User: The target is general stress protein CsbD, from the Bacteroidota/Chlorobiota group.

Target sequence: METTKKQKELFTIIGNWDLQAKQLKEKYSSLTDEDVKFESGKENELIKRLETRLNKKRDEVIHILKKSRVEKV

Starting minibinder: SLAMMRNIVNVIEDYLEEALSIVDPGSISYRELKAILNLFKRLGVAISIKDAKKVYARLKDIGRRVKNNKDAATKVDYAQDNVEDLILAKRAAQ

Reply: All structures and binding effects discussed here are computed predictions, not measurements.

User: Would the binder mutation D77->E be a predicted gain or loss for binding?

Reply: A loss. D77, in helix 4, forms a salt bridge with target K67. The longer glutamate keeps that bridge and adds packing against the lysine, so the contacts don't explain the drop. The starting design remains the reference.

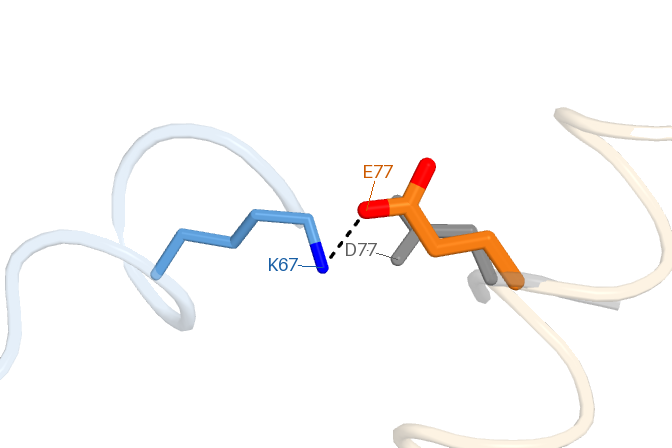
D77->E beside target K67, with the old side chain gray, the new one orange and target residues blue. In every panel, a dashed line is a polar contact in that particular model; the text follows the consensus of the predictions, so the two can differ.

User: Tell me whether the E84->V mutant gains or loses predicted affinity.

Reply: It gains, and becomes the reference. Both residues pack from helix 4 against target V73, but valine plausibly suits that nonpolar partner better than a charged glutamate does. Binder Y56 also reaches V73, L88 meets target E71, and R91 hydrogen-bonds to the backbone of target K72.

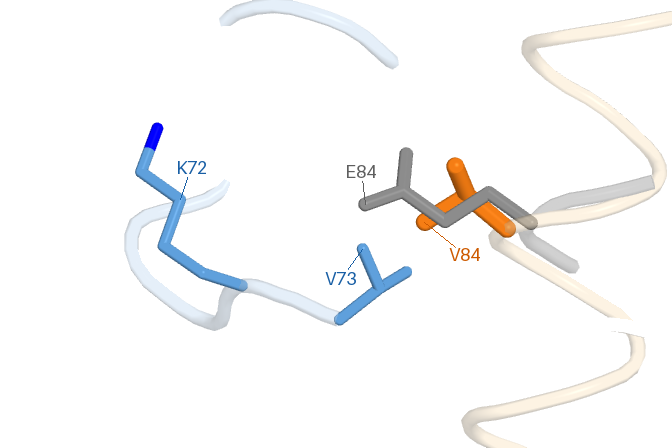
E84->V with target K72 and V73.

User: I'm considering ordering E18->D with A89->F. Is it expected to bind better or worse than the reference?

Reply: Much worse, with no reliable binding arrangement predicted. E18, in helix 1, has a salt bridge with target K6 that a shorter aspartate might struggle to make. A89, in helix 4, has no stable contact. This mutant alone can't separate the two effects.

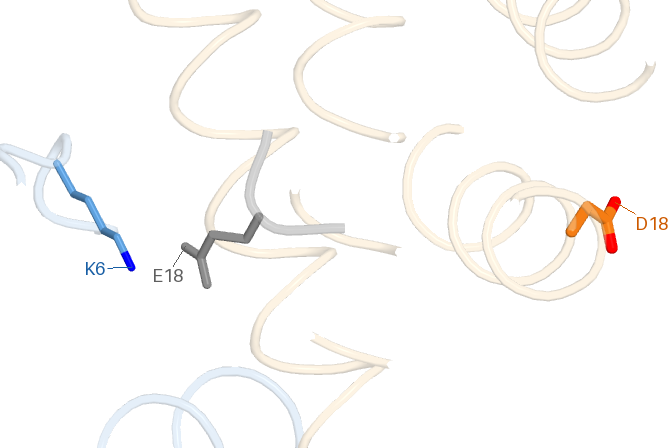
E18->D laid onto the reference's pose, with target K6.

User: Is weaker binding predicted for L20->I with A89->F?

Reply: No, better binding is predicted, and both mutations enter the reference. Position 20, in helix 1, stays off the interface. F89 reaches target T12 and I14, which alanine did not, and binder L88 also settles against I14. Covering this hydrophobic patch is the likely benefit, though neither mutation is isolated. E18->D now looks the likelier cause of the previous loss.

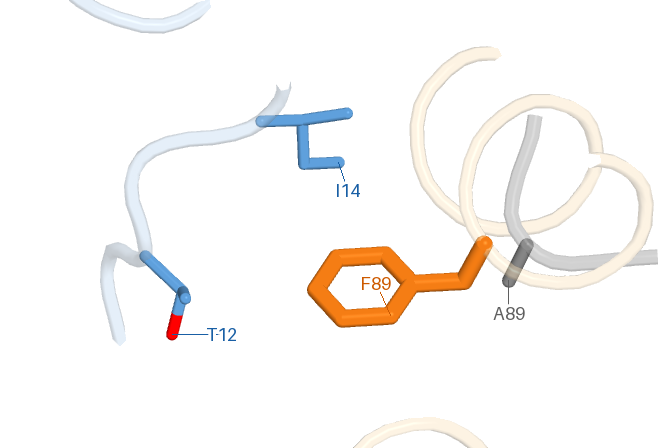
A89->F with target T12 and I14.

User: Following K53->E and R91->K, how does predicted binding compare with the reference?

Reply: It is far worse, and the complex can't be modelled with confidence. K53, in helix 3, only grazes target V73. R91, in helix 4, packs against V73 and hydrogen-bonds to the target's K72 backbone. Lysine keeps the charge but may not reproduce those contacts; the charge reversal at 53 could equally be responsible.

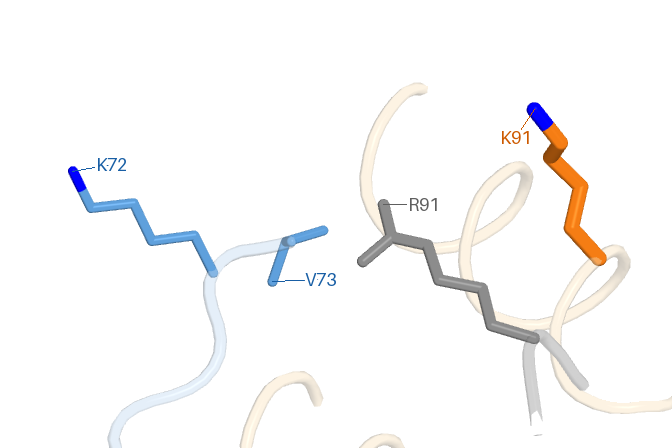
R91->K laid onto the reference's pose, with target K72 and V73.

User: Would M4->W with Y78->A be a gain or a loss?

Reply: A predicted loss. In helix 1, tryptophan covers target L10, F11 and T12, where methionine only brushed T12. But in helix 4, alanine gives up the tyrosine's packing on target D59 and H63, and binder D81 loses its contacts with target H63 and its packing on K66. Removing the ring probably outweighs the new contacts.

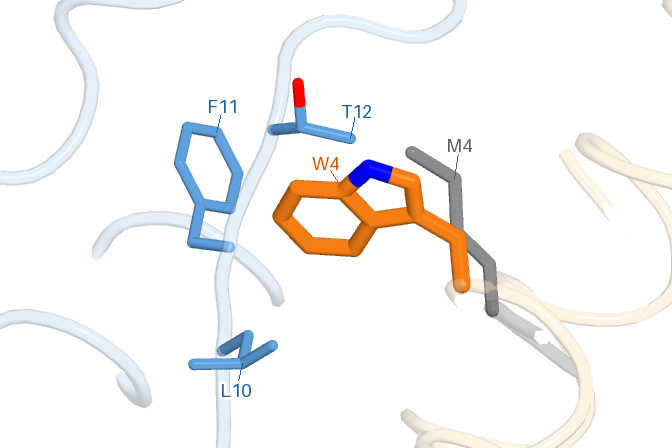
M4->W with target L10, F11 and T12.

User: Tell me whether E13->K gains or loses predicted affinity.

Reply: It loses heavily in the prediction, which finds no dependable pose. E13, in helix 1, has no lasting contact with the target, so the contacts leave this unexplained.

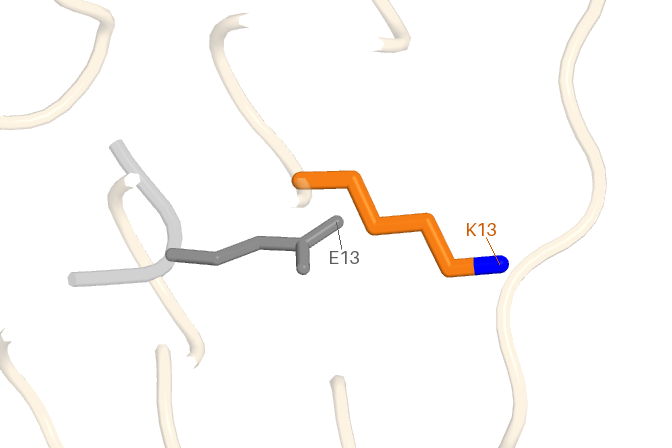
E13->K laid onto the reference's pose, with no target residue close enough to draw.

User: If I order R58->K, is it expected to bind better or worse?

Reply: Neither; predicted binding is about the same, and the reference stands. This helix 3 position keeps its positive charge, and neither side chain engages the target.

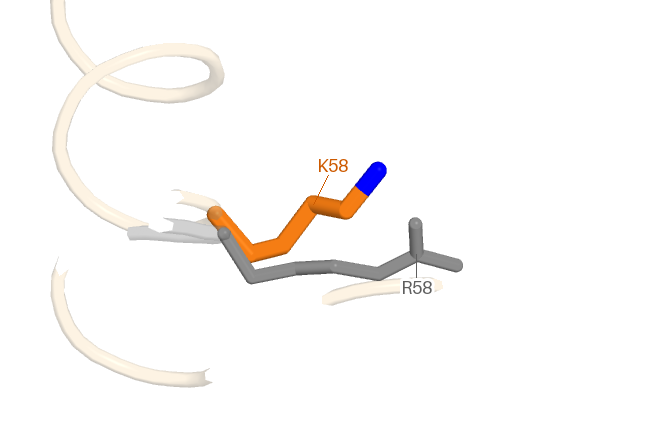
R58->K, with no target residue close enough to draw.

User: Is N10->D with K53->E predicted to bind less well?

Reply: Yes, much weaker binding is predicted, with no trustworthy pose. N10, in helix 1, rests against target Q7, while K53 skims target V73. Both mutations make the binder more negative. K53->E has now appeared in two large losses, which makes it suspect, but never alone.

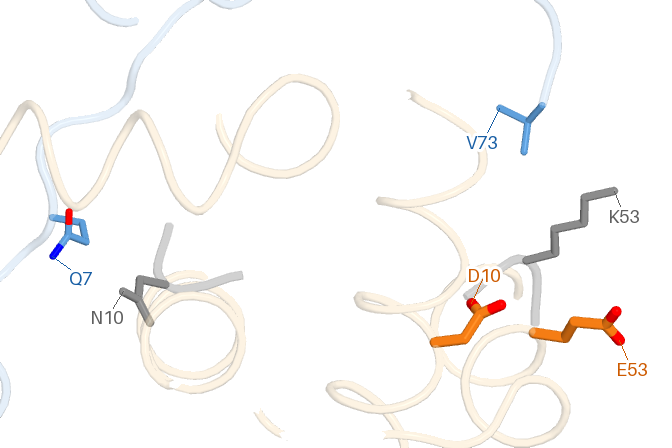
N10->D and K53->E laid onto the reference's pose, with target Q7 and V73.

User: Following Y15->I, Y78->F and D85->E, how does the binder compare?

Reply: Predicted binding is far worse, and its placement becomes uncertain. Isoleucine can't make the hydrogen bond from Y15, in helix 1, to target E9. Phenylalanine removes the hydroxyl from the ring lying on target D59 and H63. Glutamate lengthens D85, in helix 4, which forms salt bridges with target K66 and R69. Any of these could contribute.

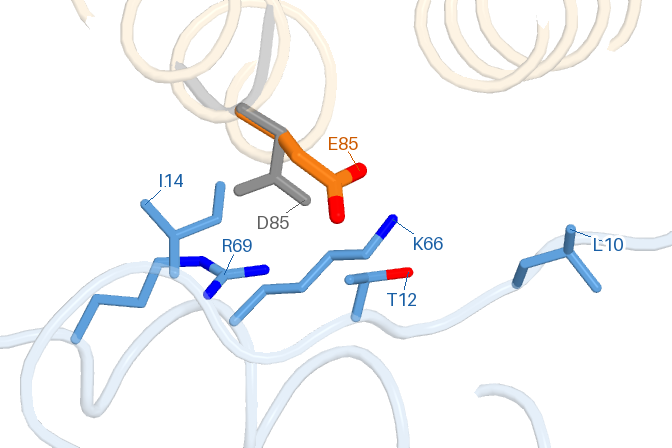
D85->E laid onto the reference's pose, with target residues including K66 and R69.

User: Would A46->S be a gain or a loss?

Reply: A large predicted loss, with no convincing complex. A46 sits in a binder loop without any regular target contact, so the interface offers no explanation.

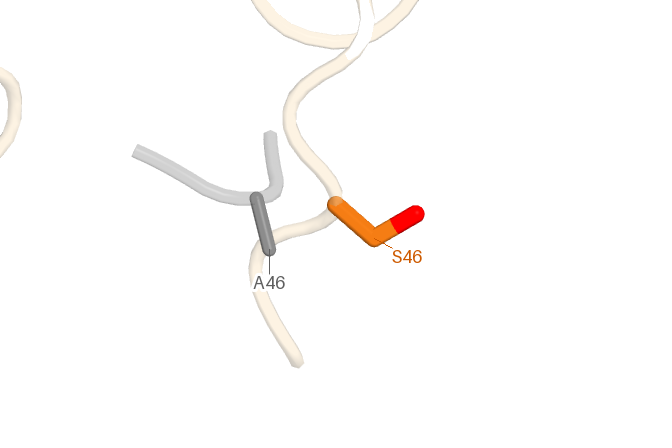
A46->S laid onto the reference's pose, with no target residue close enough to draw.

User: Tell me whether D14->N with Y56->V gains or loses predicted affinity.

Reply: Neither; predicted affinity is about unchanged, so the reference stays. D14, in helix 1, packs on target K6 and hydrogen-bonds to the Q7 backbone, whereas asparagine makes only glancing contact with them. Position 56, in helix 3, has no consistent contact in either design. Binder L88 gains packing on target V73, while D81 loses it on target K66. D14's contacts seem dispensable.

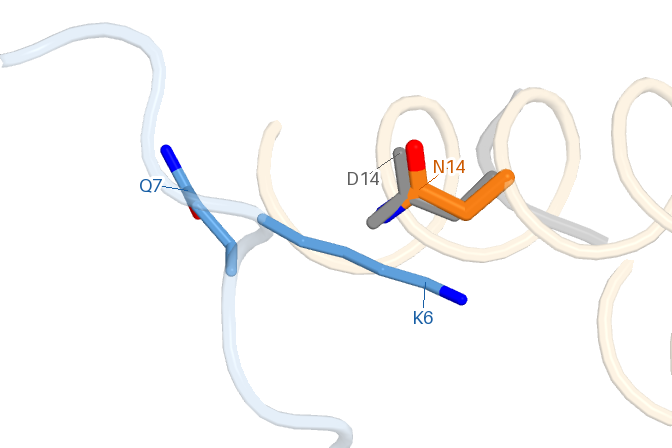
D14->N with target K6 and Q7.

User: I'm weighing an order of E17->K with N82->Q. Better or worse than the reference?

Reply: Worse; predicted binding drops. K17, in helix 1, removes a like-charge pairing with target E2. However, N82, in helix 4, hydrogen-bonds to target E9 and K66, and the longer glutamine trades both bonds for packing on target H63. That probably costs more than is recovered by new hydrogen bonds from binder N7 to the target's L10 backbone and from Y15 to H63.

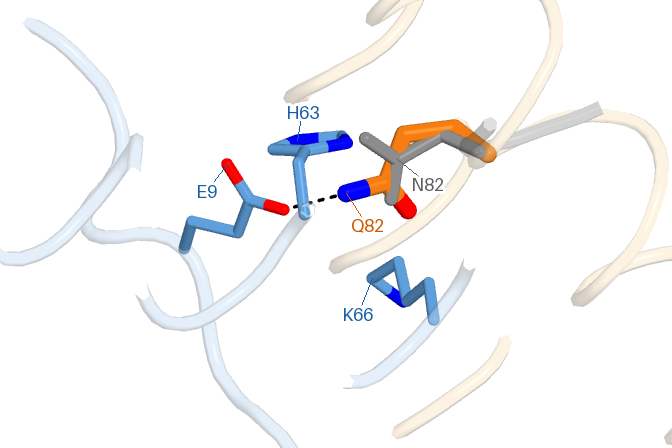
N82->Q with target E9, H63 and K66.

User: Is weaker binding expected from N10->H with R91->V?

Reply: Yes, weaker binding is predicted. Histidine packs on target Q7 as asparagine did, but the short valine loses both the arginine's hydrogen bond to the target's K72 backbone and its packing on V73. Position 91 is the likelier cause.

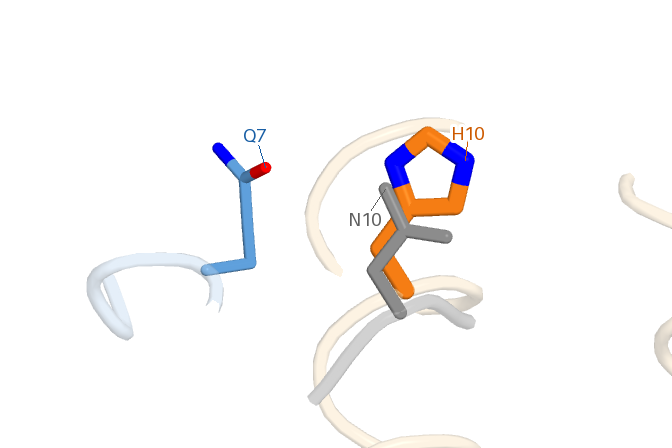
N10->H with target Q7.

User: Following E18->N, Y78->F and F89->V, how does binding compare?

Reply: It is predicted to be far worse, with no well-defined pose. Asparagine can't form E18's salt bridge with target K6, position 78 loses its hydroxyl near target D59 and H63, and valine offers less surface to target T12 and I14. Their individual shares are unknown.

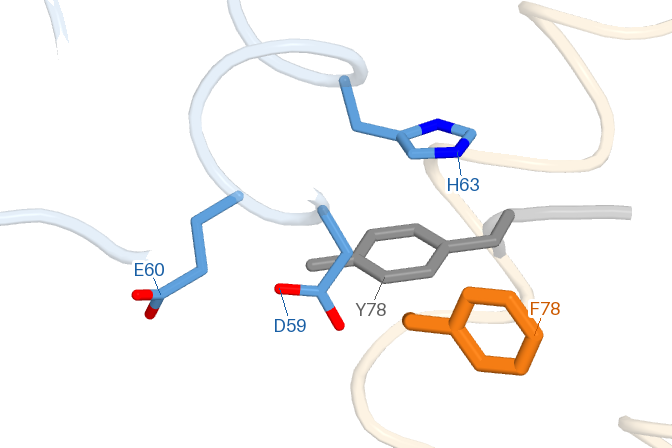
Y78->F laid onto the reference's pose, with target D59, E60 and H63.

User: Would K41->L with R91->V be a gain or a loss?

Reply: A predicted loss. Position 41, in helix 2, is off the interface with either residue, while V91 again gives up target K72 and V73. A second loss with a different accompanying mutation strengthens the case for arginine.

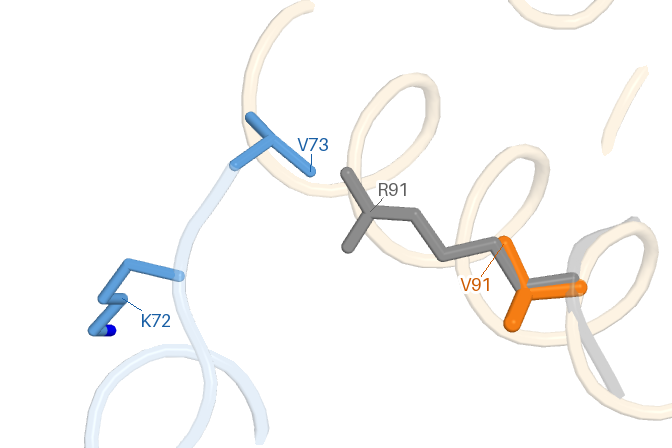
R91->V with target K72 and V73.

User: Tell me whether E13->K, F40->V and A92->M together gain or lose predicted affinity.

Reply: They gain predicted affinity, and all three join the reference. Neither position 13 nor position 40, in helix 2, contacts the target before or after. M92, in helix 4, just reaches target I14, which alanine did not. Binder N7 adds a hydrogen bond to the target's L10 backbone, and L88 packs on target V73. These small additions may help, but no mutation can be singled out, and the contacts don't show why E13->K fared so badly alone.

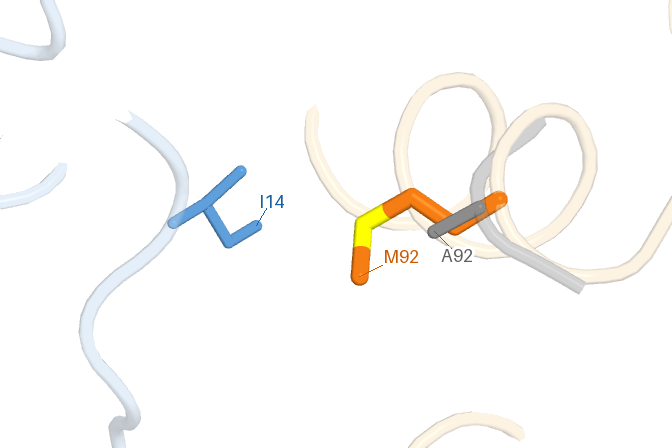
A92->M with target I14.

User: If I order D14->W, is it expected to bind better or worse?

Reply: Neither; it is predicted to be about the same and isn't carried forward. Tryptophan packs on target T4 and K6 but lacks the hydrogen bond to the Q7 backbone. Binder K13 gains contact with target T4, and E17 with T3 and T4, while E18 loses its salt bridge to K6. These changes appear to cancel.

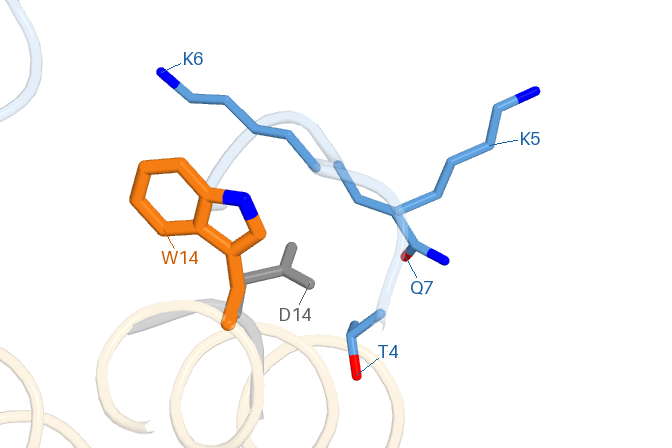
D14->W with target T4, K5, K6 and Q7.

User: Which design is best overall, and what does this target want?

Reply: The best carries E13->K, L20->I, F40->V, E84->V, A89->F and A92->M. It has a confidently modelled interface and is predicted to bind far better than the start.

Its sequence is: SLAMMRNIVNVIKDYLEEAISIVDPGSISYRELKAILNLVKRLGVAISIKDAKKVYARLKDIGRRVKNNKDAATKVDYAQDNVVDLILFKRMAQ

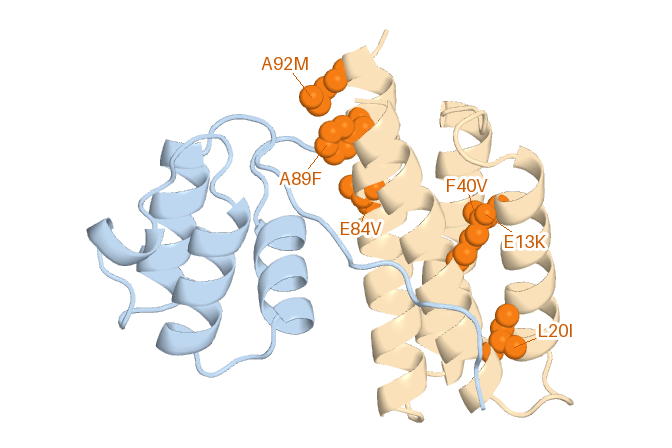
The final complex, with the target pale blue, the binder pale orange and side chains that differ from the start as orange spheres.

Binder helices 1 and 4 carry the interface. The predictions favor hydrophobic side chains late in helix 4: V84, I87 and L88 against target V73, and L88 and F89 against target I14. Beside them, they favor the long R91 over valine.

Earlier in that helix, they favor keeping aspartates at 77, 81 and 85 for target K66, K67 and R69, tyrosine at 78 against target D59 and H63, and the short amide of N82 between target E9 and K66. In helix 1, they support keeping N7 for backbone hydrogen bonds, Y15 for target E9 and E18 for target K6, while position 14 is tolerant. Much of this rests on combined mutations or modelled contacts alone.

The predictions argue against lengthening D77 or N82, shortening E18, stripping Y78's ring or hydroxyl, and introducing K53->E or A46->S. Even conservative or distant mutations can lower predicted binding, and extra contacts do not guarantee a gain.